User: The target is a nucleoside 2-deoxyribosyltransferase like protein from Coleophoma.

Target sequence: MATSNFTIITATARAPIIQPSIFLAGAISGSWHKDLTNRLSHLPVTILNPLRTDWEAIGEEDIANPEFRKQTEWEMDMQAAADLVVIYFAPEKQAPVSLLELGVCAASRKGTAKEVVICCPKGYWKRGNVQMVCEQFRIKVTEDLEEFFQVVEERMRLLCEK

Starting nanobody, numbered sequentially: QVQLQESGGGLVQAGGSLRLSCAASEHTPGIDLMGWFRQAPGKEREFVAAIVSDIDFTYYADSVKGRFTISRDNAKRTQYLQMSSLKPEDTAVYYCAAAEEVTIVNSDEGYDYWGQGTQVTVSS

A model of the two together, with the target as the first chain:
Amino acid sequence: MATSNFTIITATARAPIIQPSIFLAGAISGSWHKDLTNRLSHLPVTILNPLRTDWEAIGEEDIANPEFRKQTEWEMDMQAAADLVVIYFAPEKQAPVSLLELGVCAASRKGTAKEVVICCPKGYWKRGNVQMVCEQFRIKVTEDLEEFFQVVEERMRLLCEK
Amino acid sequence: QVQLQESGGGLVQAGGSLRLSCAASEHTPGIDLMGWFRQAPGKEREFVAAIVSDIDFTYYADSVKGRFTISRDNAKRTQYLQMSSLKPEDTAVYYCAAAEEVTIVNSDEGYDYWGQGTQVTVSS
């Protein structure tokens, strides 16, 4: 039996989070959620993944819709609980919710041990705004997925040592 | 209550292939994690492969990566383990497992429901 645990918690499951934990924010683009998860699977970490295959079943994105509320409350709760929040800004996506999430994470991490790592390649339509927010809040920004995965893996490995 | 039934085990020569199937009862809404474990004689049960259907994620033990493929047919409530390039050390009883919530992907304690096992024997 392995002595280290690798855990995946998906929306909207609520299970005890084995630390350290990482929240994967960002729009669906290629296989990056899967690739990062696989990259971290040798570590005793918890992956908090908001993706769903049944997204259309949620219905209207409105505060009055209970399924939408359940999803978004889960996302906010998991981002608050995570030791590391990562956001990938895929160049082909507008990803307005990811911009909102960056702002919330940047502001709420001040004075805490929470870590944030961003990937924002050339071509993202609001790249300059992402860069300025990250500079202001001293958030690590990477420019491609391989660099991103390397930085994230190292951060999670170091969190496992604490 | 979830019931799992494995099939497809058997005797195969080294280098060969087998496809294992695991059927879940039709009354198992909400199963999001399915996996395979194996136990060789005198050894502890070990993780082989898992699939998390909500995020289209598969995960494999290092010993089978590149040789085994897990897949799921939601319409038939069935998962499959395609085993290729089989080696004598793959000989074991293979168990299908499932969980309603994804917690621990690669360990027994992450799974709530277990099949009875199917024997795979790889001869040299």

Expert: All structures and outcomes here are predictions, with no affinity measurements behind them.

User: What does the nanobody replacement Ile104Pro do in CDR3?

Expert: It scores below the starting design, which remains the incumbent. Ile104 packs against target Asn5, whereas the variant has no reliable pose. Proline may distort a stretch whose neighbours hydrogen-bond to the target's backbone.

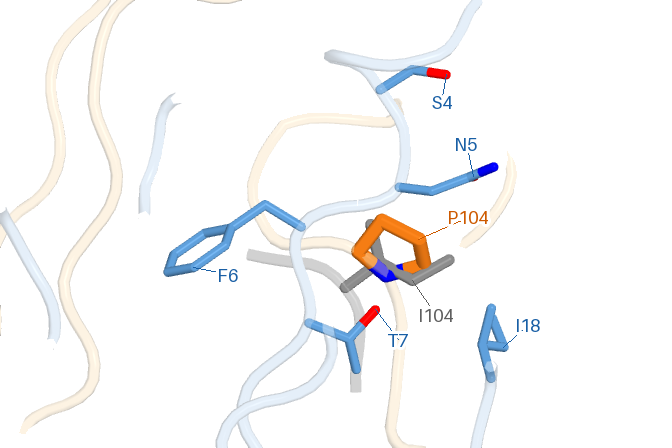
Ile104Pro near target Asn5 and Phe6, with the old side chain gray, the new one orange and target residues blue. These views use one predicted model apiece and draw its polar contacts as dashes; a bond that most other predictions lack is treated as absent in the text.

User: And Val102Phe + Ser107Asn?

Expert: The predicted effect is about neutral, so neither is kept. Phe102 retains valine's contact with target Ile8 and adds Thr10. Position 107 goes from no steady contact to grazing target Asn5, and binder Ile104 reaches target Ile18. The extra packing brings no evident benefit.

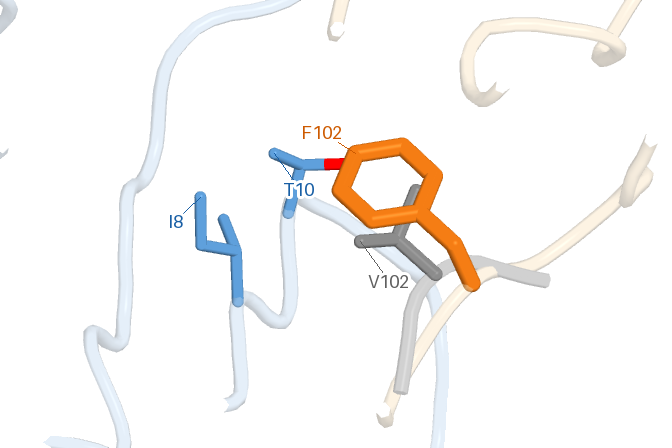
Val102Phe with target Ile8 and Thr10.

User: What about Val105Tyr + Ser107Asn?

Expert: This pair scores below the incumbent. Val105 packs against target Ile8 and pairs backbones with Phe6, but the variant cannot be placed confidently. Asn107 also appears in the neutral pair, making tyrosine's bulk the likelier cause, though it is not tested alone.

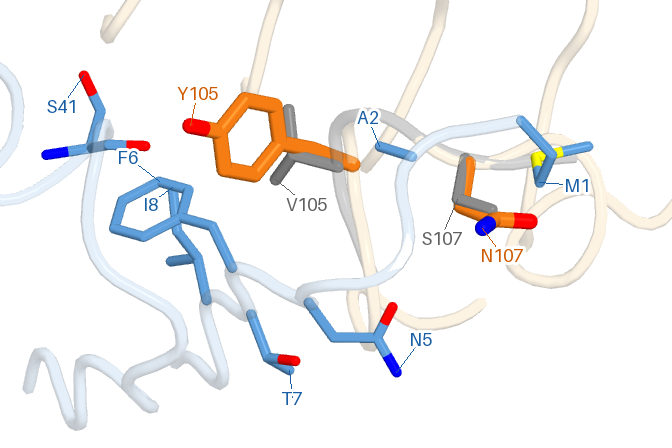
Val105Tyr + Ser107Asn laid onto the earlier pose, near target Asn5, Phe6 and Ile8.

User: How does Ile104Val + Val105Arg fare?

Expert: The predicted effect is negative. These positions originally touch target Asn5, Phe6 and Ile8, and no dependable pose remains. A long, charged arginine may suit that largely nonpolar patch poorly, but either replacement could be responsible.

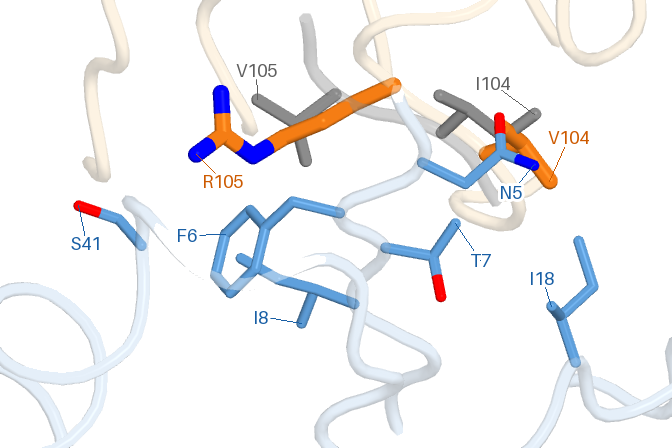
Ile104Val + Val105Arg near target Asn5, Phe6 and Ile8.

User: In CDR2, what does Phe57Asn do?

Expert: It scores below the incumbent. Phe57 lies between target strand residue Ile8 and helix residues Thr37 and Asn38, while the asparagine variant's placement is uncertain. A small amide probably cannot replace the ring's nonpolar surface.

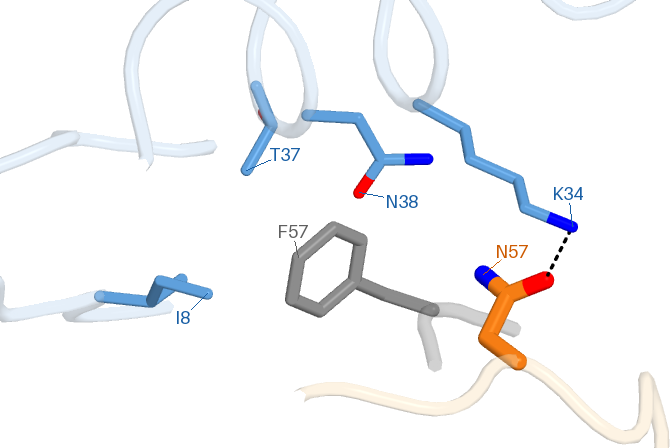
Phe57Asn near target Ile8, Thr37 and Asn38.

User: What happens with Asp54Ser?

Expert: It scores far above the incumbent and takes its place. Asp54 only brushes target Arg52 and Thr53, whereas Ser54 forms a backbone-to-backbone hydrogen bond with Thr53. An uncharged residue may settle against this target loop more easily, since a carboxylate is costly to strip of water.

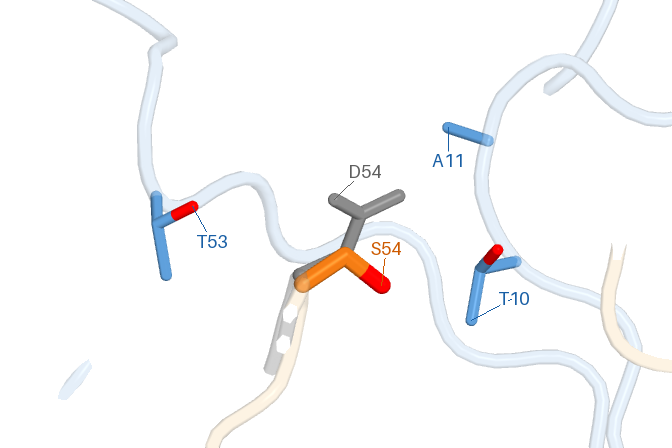
Asp54Ser with target Thr10, Ala11 and Thr53.

User: And Asp32Ala + Val105Ile?

Expert: The predicted effect is positive, and both are carried forward. In CDR1, position 32 loses a faint contact with target Thr10. Position 105 trades its Phe6 backbone bond and Ile8 contact for packing against target Phe6 and a backbone hydrogen bond to Thr7.

CDR2 rearranges too. Binder Ser54 gains a hydrogen bond to target Asn49 and contacts with Leu51 and Arg52. Binder Ile55 leaves target Ile8 and Thr10, and binder Tyr59 loses its bond to target Ser41. This trial cannot divide the credit between the replacements.

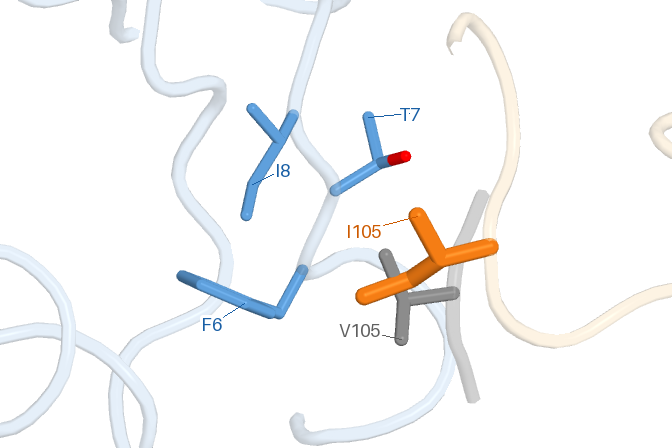
Val105Ile with target Phe6, Thr7 and Ile8.

User: What does Thr103Ser do in CDR3?

Expert: It falls far below the incumbent. Thr103 makes a backbone hydrogen bond to target Thr7 and packs against Ala15; serine instead pairs with the backbone of Ile8. The CDR2 rearrangement also reverses, costing Ser54 its new contacts. Threonine's branched side chain favors extended backbones and may hold the loop in position.

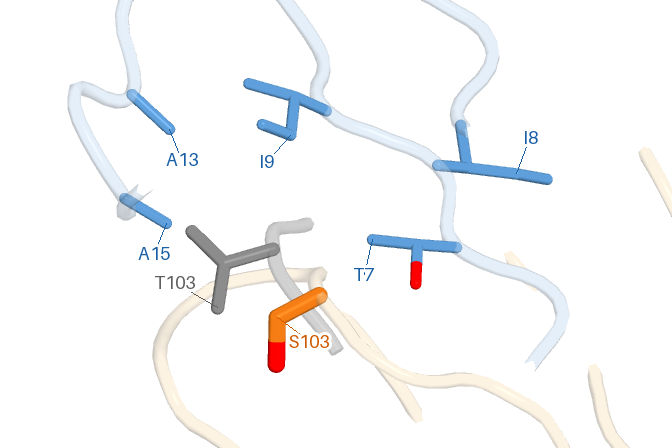
Thr103Ser with target Thr7, Ile8 and Ala15.

User: How about Ser53Arg in CDR2?

Expert: This scores above the incumbent and is kept. Binder Ser53 hardly reaches target Thr53, whereas arginine packs against it, although binder Ile55 loses contact with target Lys34. The longer reach plausibly helps.

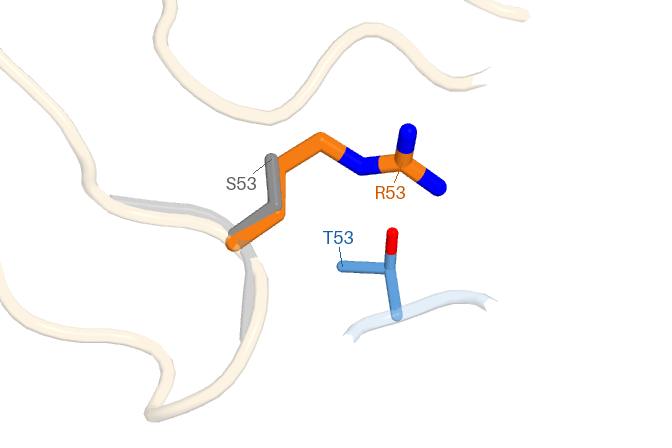
Binder Ser53Arg with target Thr53.

User: And Arg53Lys + Ile105Asn?

Expert: The predicted effect is strongly negative. Lysine still packs against target Thr53. Asn105 touches target Thr7 and hydrogen-bonds to the Phe6 backbone, but lacks isoleucine's Phe6 packing and Thr7 bond. Binder Thr103 also loses its Thr7 bond, and binder Tyr59 leaves target Phe6 and Ser41. That points toward the polar asparagine, without clearing lysine.

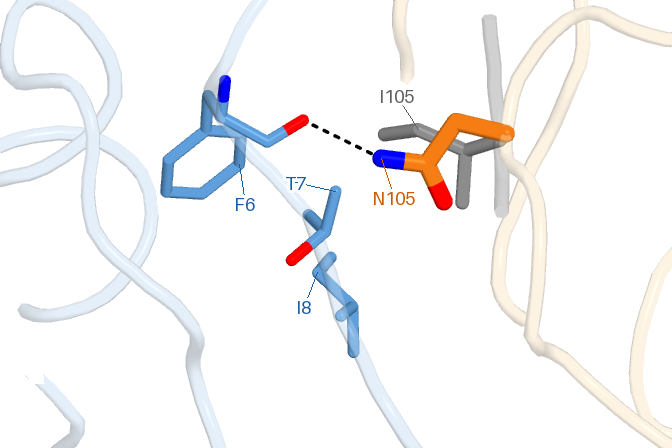
Ile105Asn with target Phe6, Thr7 and Ile8.

User: What comes of Ser54Arg?

Expert: It scores far below the incumbent. Ser54 hydrogen-bonds to target Asn49 and the Leu51 backbone, and packs against Leu51 and Arg52. Arginine instead bonds to the backbone of target Ala11 and brings its positive charge near Arg52. Repulsion and bulk probably both hurt; binder Ile55 and Phe57 also lose contacts with the target helix.

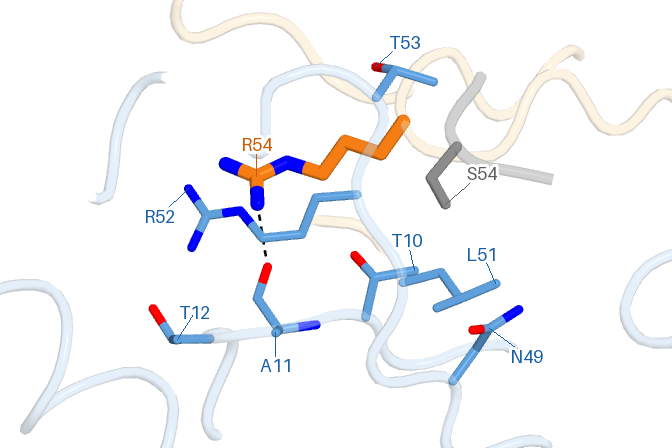
Ser54Arg with target Ala11, Asn49, Leu51 and Arg52.

User: And Ser54Ile?

Expert: It scores about level with the incumbent, so serine stays. Isoleucine gives up the hydrogen bonds but packs against target Leu51, Arg52 and Thr53. Binder Ile55 swaps target Leu51 for Lys34, to which binder Asp56 gains a backbone hydrogen bond. These gains apparently compensate, suggesting that position 54 needs an uncharged residue more than a hydroxyl.

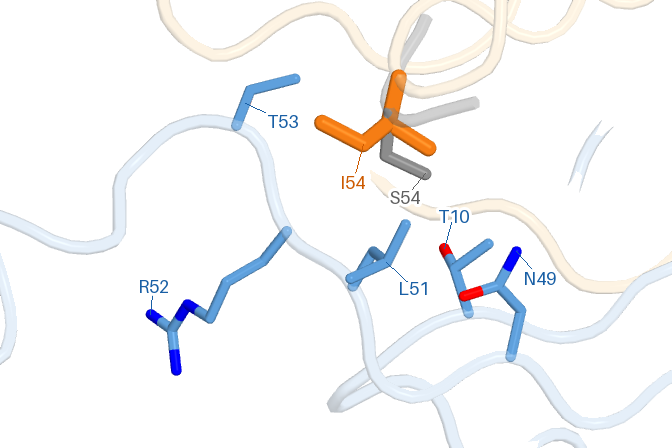
Ser54Ile with target Leu51, Arg52 and Thr53.

User: What does Phe57Lys do?

Expert: The predicted effect is large and negative. Phe57 now contacts target Phe6, Ile8, Thr37, Asn38 and Ser41; with lysine, no trustworthy pose emerges. A flexible, charged chain is probably a poor substitute for a ring in this groove.

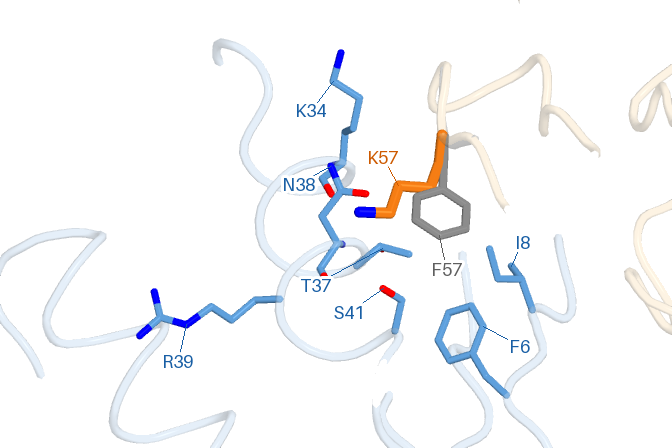
Phe57Lys laid onto the earlier pose, near target Phe6, Ile8, Thr37, Asn38 and Ser41.

User: How does Val52Ala fare in CDR2?

Expert: It lands far below the incumbent. Val52 rests against target Ile8, and the alanine variant has no well-defined placement. Shortening the side chain may leave a gap or weaken the support for CDR2.

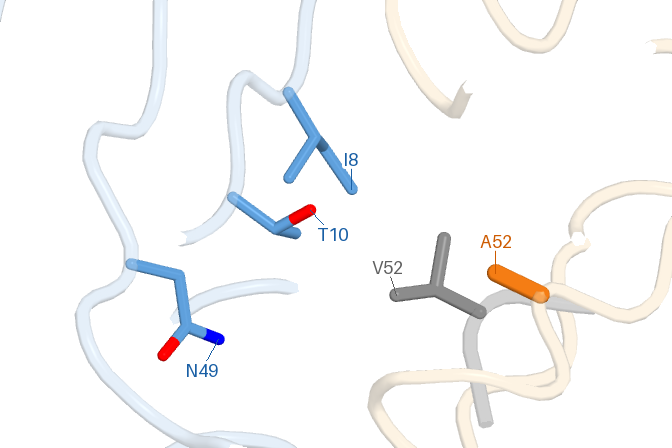
Val52Ala near target Ile8, Thr10 and Asn49.

User: What about Ile105Val?

Expert: It scores far below the incumbent. Valine returns to pairing backbones with target Phe6 and touching Ile8, while the Phe6 packing and the Thr7 bonds from binder positions 103 and 105 disappear. This isolates isoleucine's value in the current design and suggests that it contributed to the earlier paired gain.

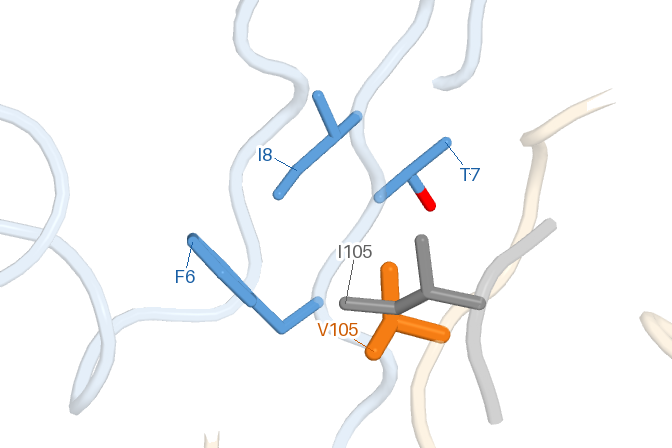
Ile105Val with target Phe6, Thr7 and Ile8.

User: And Phe57Tyr?

Expert: The predicted effect is sharply negative. Phenylalanine's packing between the target's strand and helix gives way to an uncertain pose. Only a hydroxyl is added, so the groove may lack room or a partner for it, though no contacts confirm this.

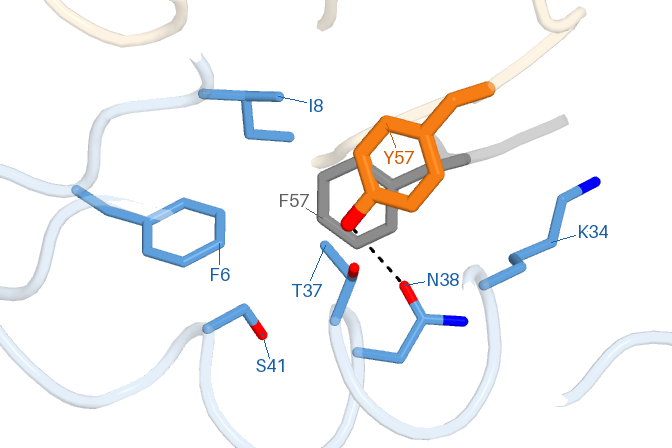
Phe57Tyr near target Phe6, Ile8, Thr37, Asn38 and Ser41.

User: Which design is best overall, and what does this target want?

Expert: The best carries Asp32Ala + Ser53Arg + Asp54Ser + Val105Ile. It scores far above the start, with a confidently predicted interface.

Final sequence: QVQLQESGGGLVQAGGSLRLSCAASEHTPGIALMGWFRQAPGKEREFVAAIVRSIDFTYYADSVKGRFTISRDNAKRTQYLQMSSLKPEDTAVYYCAAAEEVTIINSDEGYDYWGQGTQVTVSS

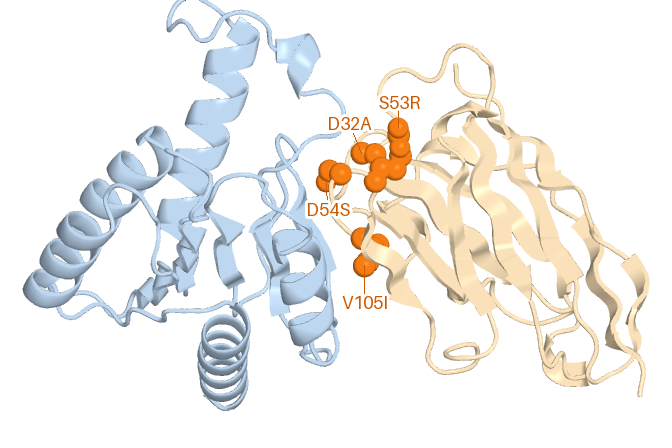
The final complex, with the target pale blue, the binder pale orange and side chains that differ from the start as orange spheres.

The predictions favor a CDR3 that runs along the target from Phe6 to Thr10, making backbone hydrogen bonds, with branched Thr103 and Ile105. In CDR2, they favor Val52 against target Ile8 and Phe57 between the strand and helix. Beside the target's Leu51 to Thr53 loop, they favor arginine at binder position 53 and uncharged serine or isoleucine at 54. Binder Ile55, Tyr59 and Glu101 add packing, and Asp56 forms a salt bridge with target Lys34, but none is varied here.

On the binder, the predictions argue against charge at 54, polar groups at 57, proline at 104 and trimming 52, 103 or 105. Bulky or polar residues at 105 also look unfavorable, though they appear only in paired replacements.